The starting design is a 67-residue minibinder that lays two helices and an N-terminal loop against a cytidine deaminase from Lachnospiraceae. Every structure and every effect on binding described here is predicted by computer, not measured.

Target sequence: MISPLVEAGAVSAALLTEKGNIYVGVCIDAACSLGMCAESNAIANMITNGESHIAKIVAVMPDGKTGIPCGACREFLMQLDASAGQIEILCGYETKKVVQLKMLIPDWWHTKTLNME

Starting binder: SAFFGDIPAEDLDEVERRAVENMDRQGEEMLENLPPGVSPEQVVRAVRSAKRVVLALFREAKAEKAG

The predicted pose of the binder on its target:
Amino acid sequence: MISPLVEAGAVSAALLTEKGNIYVGVCIDAACSLGMCAESNAIANMITNGESHIAKIVAVMPDGKTGIPCGACREFLMQLDASAGQIEILCGYETKKVVQLKMLIPDWWHTKTLNME
Amino acid sequence: SAFFGDIPAEDLDEVERRAVENMDRQGEEMLENLPPGVSPEQVVRAVRSAKRVVLALFREAKAEKAG
């Protein structure tokens, strides 16, 4: 970790939709601290283009390694539709480890809803 | 198995081509409208890193279908 106040470099995310389109988002520390991450930016781009169903997503660190979505982005993904738990996430490129989103947020699973309060 | 292995073999080249075009276009749009405090070099590097990983995933899917 480089600094507790600012993360070095930028994180990017790529998502594949059910229609076969790829959307990219970038998360850089200059975007102020509203909790927006690369995944959230990629999702916003997808929604702006009229799509809402994600099949697969990967987060990419500046060094080219994959990352795991942050908690806010996991929650945002779960809000997209009832089947969002089935979204596949590439957690480790070298290990080829893929998990479904529902496996990464046990606490969301216990709250049972898409944050519909 | 390959991360993009679910994409039918006949579609892989087209989906890859669209993916590259989308990533390049979104990178260009971001360079035209830089977020505050973001340098063009940061955008180029982030898009390049994402493309490198995504293209590698397509290569693996193609290799898997070739046997």
């Amino acid at each position: 970790m480089i600094s507790p106040l600012v993360e070095a470099g930028a994180v990017s995310a790529a998502l594949l939709t059910e229609k076969g389109n790829i959307y990219v988002g970038v998360c850089i520390d200059a975007a102020c601290s509203l909790g927006m991450c690369a995944e959230s930016n990629a999702i916003a781009n997808m929604i702006t283009n009229g799509e809402s169903h994600i099949a697969k997503i990967v987060a990419v660190m500046p060094d080219g390694k994959t990352g795991i979505p942050c908690g806010a982005c996991r929650e945002f993904l779960m809000q997209l539709d009832a089947s969002a738990g089935q979204i596949e996430i590439l957690c480790g490129y070298e290990t080829k480890k893929v998990v479904q989103l529902k496996m990464l947020i046990p606490d969301w699973w216990h709250t049972k809803t898409l944050n519909m309060e | 198995s390959a991360f993009f292995g679910d994409i039918p073999a006949e579609d892989l080249d087209e989906v890859e081509r669209r993916a590259v075009e989308n990533m390049d276009r979104q990178g260009e749009e971001m360079l035209e409208n830089l977020p505050p405090g973001v340098s063009p070099e940061q955008v180029v590097r982030a898009v390049r890193s994402a493309k490198r990983v995504v293209l590698a995933l397509f290569r693996e899917a193609k290799a898997e279908k070739a046997g």

In the binder's opening loop, F3 rests among target residues that include I89, L90 and V98, while D6 pairs with the target's K56. Helix 1 follows the target strand from I22 to V26, and the binder's N22 and Q26 hydrogen-bond to its backbone. Helix 2 runs across the target's S12 and V60 toward Y93. Each mutant is compared with the incumbent, the best design up to that point.

What do S49P, V53E and A56L do together in helix 2? The mutant comes out far behind in the prediction, with no reliable placement on the target. Before the swaps, binder S49 grazes the target around P62, V53 sits against V60, and A56 meets Y93. Proline may disrupt the helix, and glutamate puts a charge beside a nonpolar side chain, but the three effects cannot be separated.

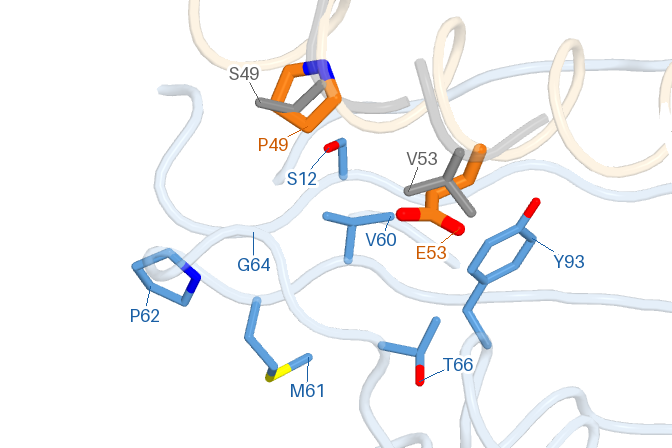
Binder swaps V53E and S49P near target V60, P62 and Y93, with old side chains in gray, new ones in orange and target residues in blue. Dashes in these pictures mark polar contacts in a single prediction; the text follows the consensus of the predictions, so the two can differ.

How does the binder fare with G5S in the opening loop and R18L in helix 1? It falls behind, and its modelled position is uncertain. Binder G5 only brushes target K56, whereas R18 donates a hydrogen bond to target N21. A leucine side chain cannot make that bond, which may be the cost, although replacing a flexible glycine could also matter.

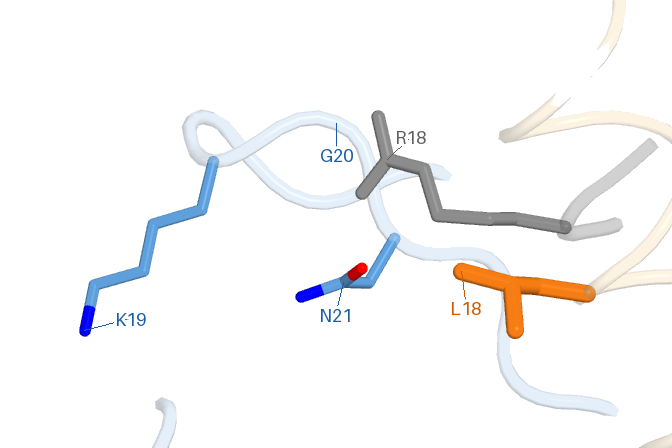
The binder's R18L swap beside target K19, G20 and N21.

What if F4H and G5L in the loop accompany A50L in helix 2? The prediction puts this mutant far behind. In the incumbent, F4 leans on target L16 and I22, while G5 and A50 make only glancing contact. Histidine is a more polar partner for that greasy pair, and both leucines add bulk. The mutant has no dependable pose, and no single swap can be blamed.

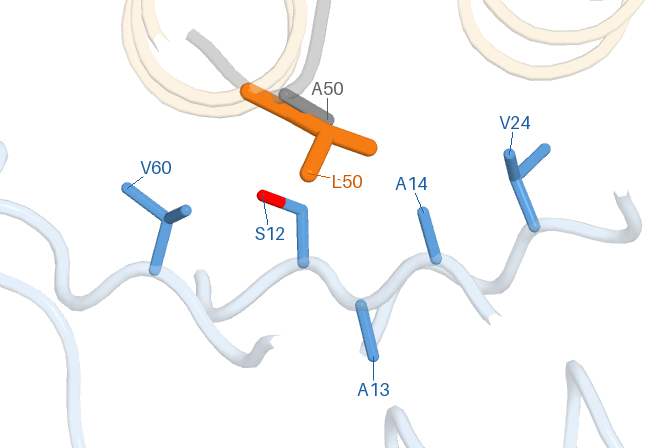
A50L on the binder, facing target S12, A13, A14, V24 and V60.

What happens with the loop swap F3V alone? It comes out behind. The binder's F3 spreads its ring across target K56, E88, I89, L90 and V98, and its backbone hydrogen-bonds to K56. With valine, no convincing bound arrangement emerges. Valine is also hydrophobic, so the result suggests that size or shape matters here as well.

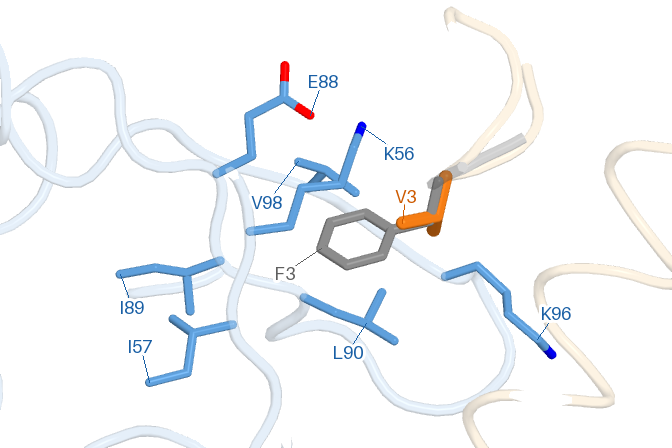
The binder's F3V swap among target K56, E88, I89, L90 and V98.

Where do D6A, R18Q and Q42E, spread over the loop and both helices, leave the design? They leave it behind the incumbent, with an unsettled position. Alanine cannot keep the salt bridge from binder D6 to target K56, and glutamine shortens the side chain that reaches target N21. Binder Q42 scarcely meets target I28. Lost polar contacts are a plausible cause, but the swaps are not tested separately.

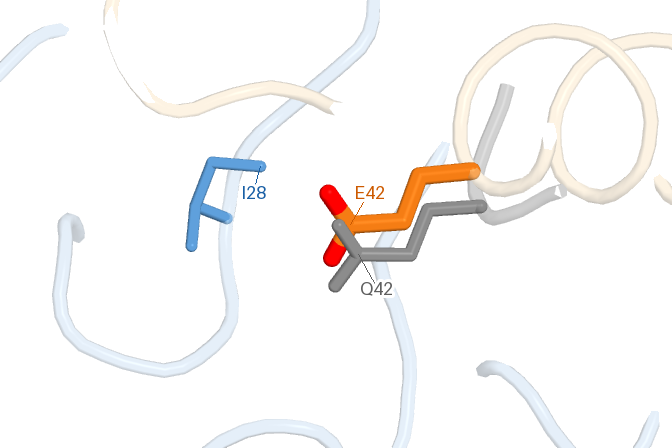
Q42E on the binder, shown with target I28.

How does P36W, in the loop between the helices, combine with Q42L in helix 2? The mutant comes out about level, so the starting design stays. Neither proline nor tryptophan at binder position 36 holds a target contact. L42 settles against target A8, and binder R18 gains hydrogen bonds to the backbone of K19 and G20, while binder V38 leaves target I28. The contacts shift without a clear net benefit.

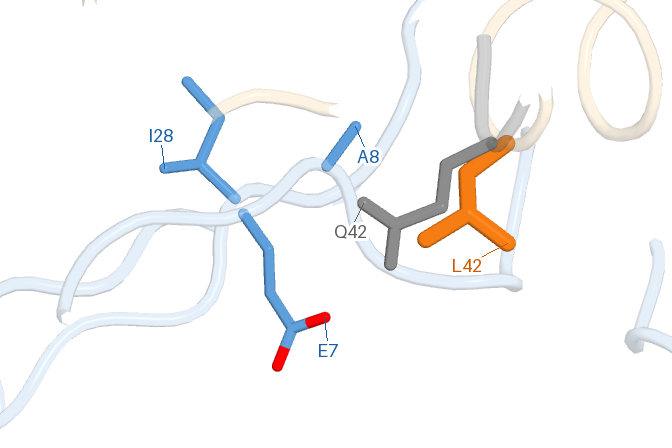
The binder's Q42L swap near target E7, A8 and I28.

What does a larger ring in the opening loop, F4W, bring? The prediction is essentially a tie, and the swap is not kept. Tryptophan preserves the contacts with target L16 and I22 and also reaches K56. There appears to be room for a bigger aromatic here, but little reward for filling it.

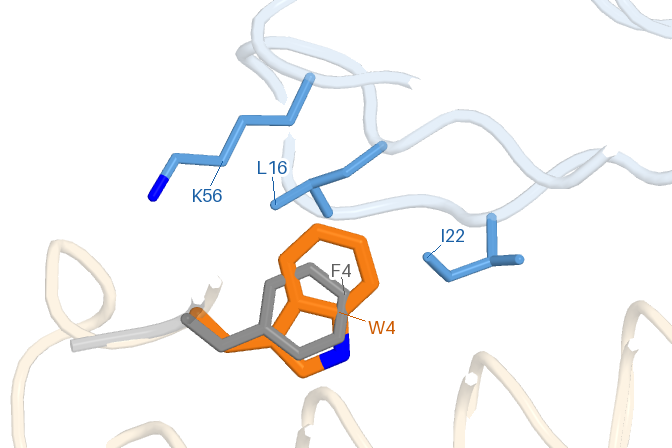
F4W on the binder beside target L16, I22 and K56.

What comes of pairing V53M with E60D in helix 2? This mutant comes out far ahead in the prediction and becomes the incumbent. Where valine meets only target V60, the longer, flexible methionine also reaches V58 and Y93. Binder D60 keeps its hydrogen bond and packing with Y93, though in this model it lacks glutamate's salt bridge to target K96. Helix 1 also gains hydrogen bonds to the backbone of target K19 and I22, while binder V38 loses I28. Fuller nonpolar packing by methionine is an appealing explanation, but the gain belongs to the pair.

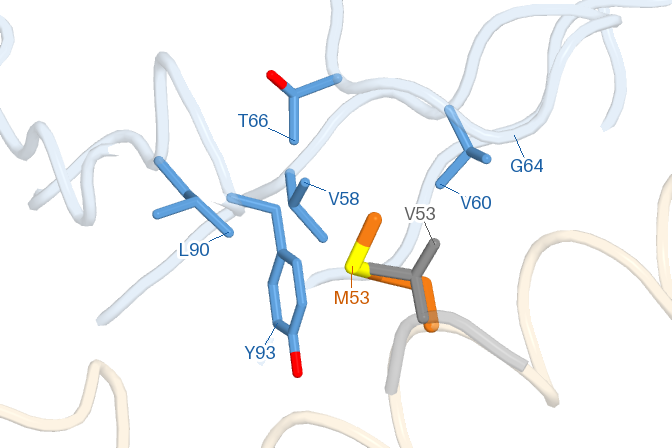
The binder's V53M swap with target V58, V60, T66 and Y93.

How does the new incumbent respond to F3N in its loop? It drops far behind and can no longer be placed with confidence. Asparagine is small and polar, a poor stand-in for a ring lying on target I89, L90 and V98. Taken with F3V, this suggests that binder position 3 needs both bulk and hydrophobic character.

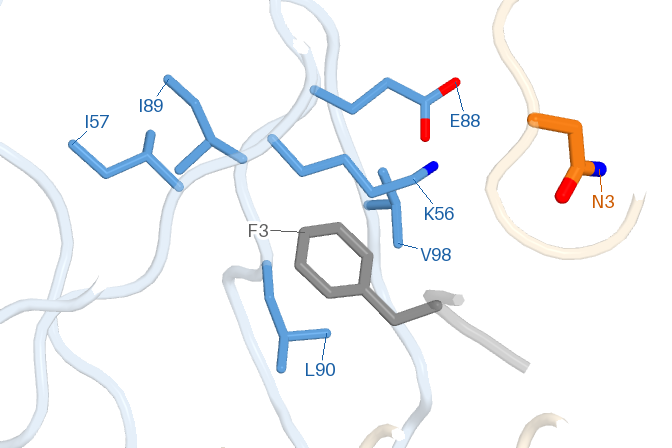
Binder swap F3N laid onto the earlier design's pose, near target K56, I89, L90 and V98.

What is the effect of A50I alone in helix 2? It moves ahead in the prediction and is carried forward. Alanine only skims target S12, A13, V24 and V60, whereas isoleucine presses against all of them and A14 too. It seems to fill a largely nonpolar hollow over the target's strands. The earlier A50L mutant also carries two loop swaps, so it cannot tell us whether leucine would fit.

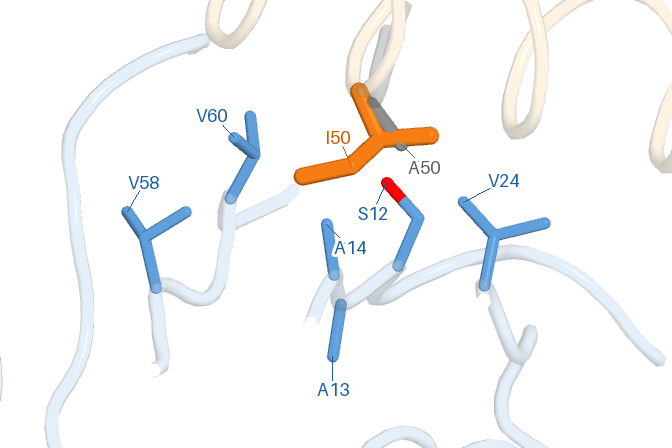
A50I on the binder, surrounded by target S12, A13, A14, V24 and V60.

What follows from I50T, L57I and D60E, all in helix 2? The mutant lands behind the incumbent. Binder T50 hydrogen-bonds to target S12 and still touches A14, but gives up the packing on A13, V24 and V60. Binder I57 keeps leucine's partners, L90 and Y93, and E60 restores the salt bridge to target K96. The likeliest reading is that the added polar contacts do not repay the packing lost at position 50, though that swap is not isolated.

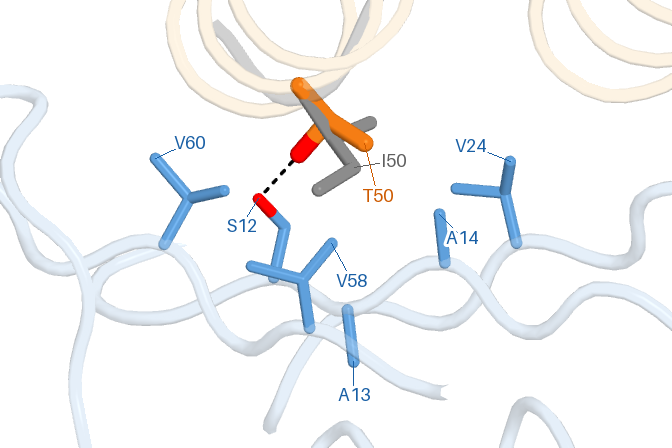
The binder's I50T swap near target S12, A14, V24 and V60.

How does Q26I play out in helix 1? It comes out far behind. In the incumbent, binder Q26 hydrogen-bonds to the backbone of target I22 and V24 and to N45, while lying against Y23 and V24. Isoleucine retains only the packing on V24. Contacts elsewhere come and go, including the loss of binder R18's bond to target K19. This stretch of target offers backbone groups that an amide can satisfy and a hydrocarbon cannot, which probably explains the drop.

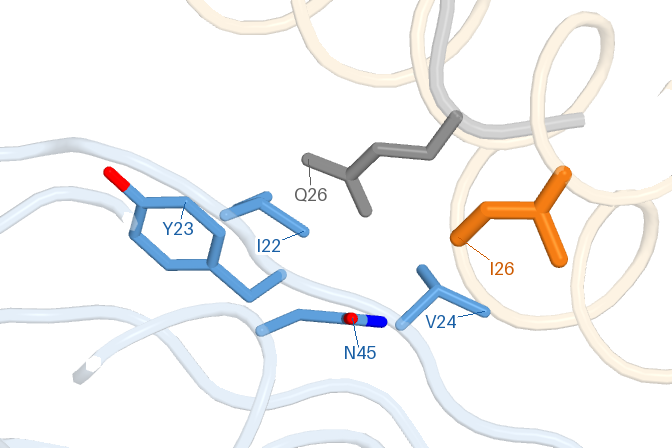
Q26I on the binder beside target I22, Y23, V24 and N45.

What about E14A and A19G in helix 1, together with A56L in helix 2? The prediction places this mutant ahead, and all three swaps join the incumbent. Binder position 14 has no lasting target contact either way, and G19 loses most of alanine's contact with target I22. L56 lies on target Y93 as alanine does, perhaps covering more of the ring. Farther away, binder V38, Q42 and V43 pick up target V6, G9 and A8, while A46 leaves V26. The contacts do not single out a cause, but they show that L56, also present in the first mutant, can be accommodated.

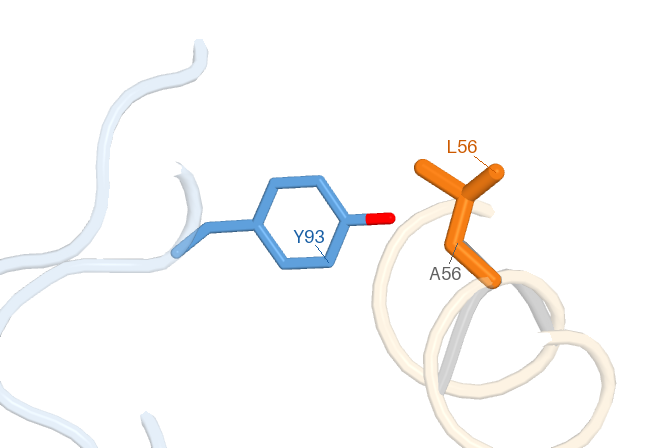
The binder's A56L swap next to target Y93.

What changes with D11L and L31V in helix 1? The mutant runs about even with the incumbent and is set aside. Neither position engages the target steadily, before or after. Binder I50 gains target V58 and binder V38 loses V6, with no evident net effect.

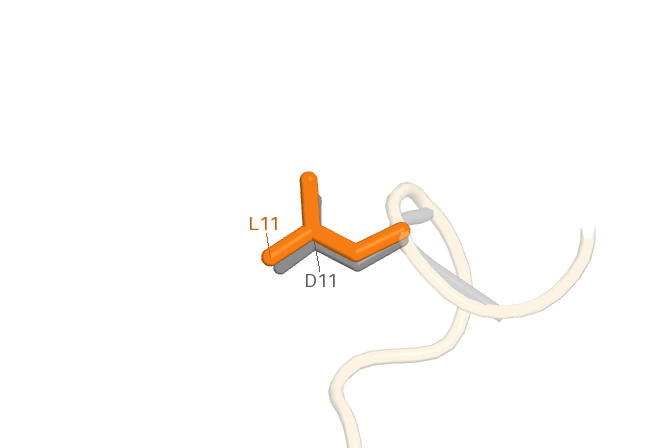
D11L on the binder, with no target residue close enough to draw.

How do M30L in helix 1 and A46L and R59K in helix 2 fare together? They put the design far behind, without a trustworthy pose. In the incumbent, M30 covers target V24 and V26, and R59 hydrogen-bonds to Y93. Binder A46 sits against target G9, with a backbone hydrogen bond to S12. So close an approach may leave no room for leucine, although either of the other swaps could contribute.

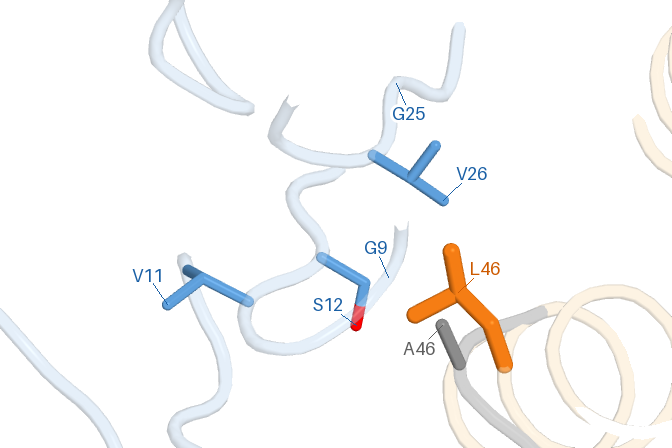
Binder swap A46L laid onto the earlier design's pose, near target G9, V11, S12 and V26.

What if D11L is paired with E32R, also in helix 1? The result is about level, and the incumbent stays. Neither side chain finds a steady partner on the target. Elsewhere, binder R18 and A46 gain packing on target N21 and V26, while binder V38 and Q42 let go of the target loop around A8.

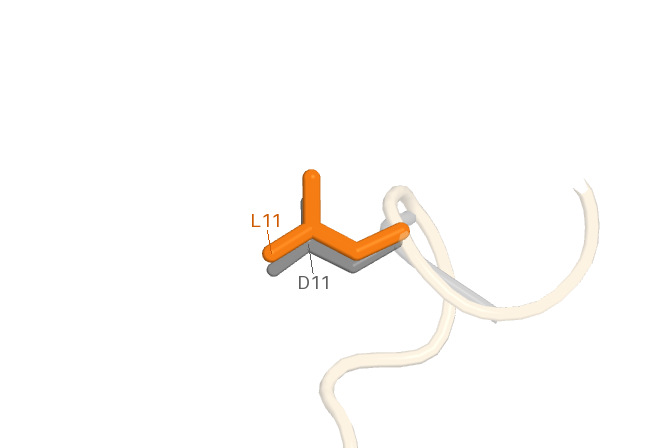
The binder's D11L swap, with no target residue within drawing range.

What does E32R do by itself? It comes out neither ahead nor behind, and is not retained. The swap reverses a charge, but neither glutamate nor arginine holds on to the target, which fits a binder position outside the interface.

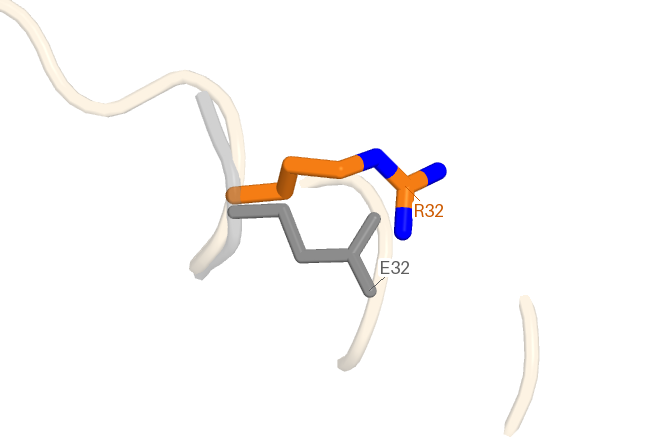
E32R on the binder, with no target residue near enough to show.

How does P40E, near the start of helix 2, affect the design? The prediction is little changed, so proline stays. Neither residue makes a lasting target contact, and the helix appears to tolerate a flexible, charged residue in place of the rigid ring.

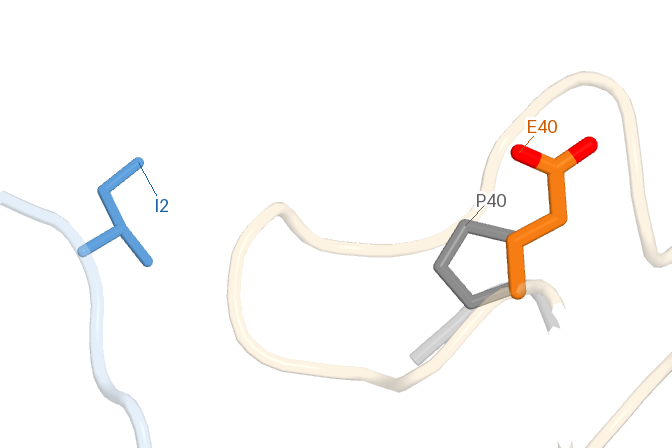
The binder's P40E swap, shown with target I2.

The best design overall carries E14A, A19G, A50I, V53M, A56L and E60D. It comes out far ahead of the starting design in the prediction, and its interface is modelled with confidence.

Final binder: SAFFGDIPAEDLDAVERRGVENMDRQGEEMLENLPPGVSPEQVVRAVRSIKRMVLLLFRDAKAEKAG

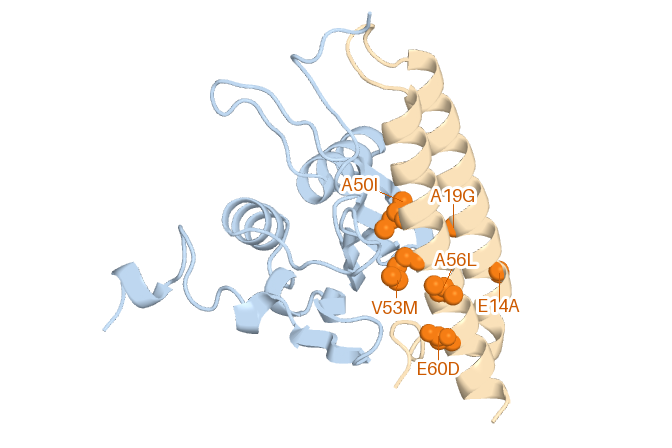
The whole final complex, with the target in pale blue, the binder in pale orange and side chains that differ from the start as orange spheres.

Against this target, the predictions favor well-fitted hydrophobic side chains alongside a polar grip on a strand's backbone. Binder position 3 is best served by a large nonpolar ring against target I89, L90 and V98. Position 50 favors isoleucine over alanine for the hollow by target A14, V24 and V60. Position 26 favors glutamine, whose amide reaches N45 and the backbone of I22 and V24 on the target. Single swaps support each of these preferences.

Less directly, the predictions favor binder M53 across target V60 and Y93, with L56, L57, R59 and D60 gathered around the same tyrosine. In the final model, binder D60 also forms a salt bridge with target K96, D6 pairs with K56, and R18 bonds to the backbone of K19 and G20.

The changes to avoid on the binder are a small or polar residue at position 3 and loss of the amide at 26. Combined swaps also cast suspicion on bulk at 46, proline at 49, threonine at 50 and a negative charge at 53. Swaps at positions without steady target contact, such as 11, 31, 32, 36 and 40, do little for predicted binding.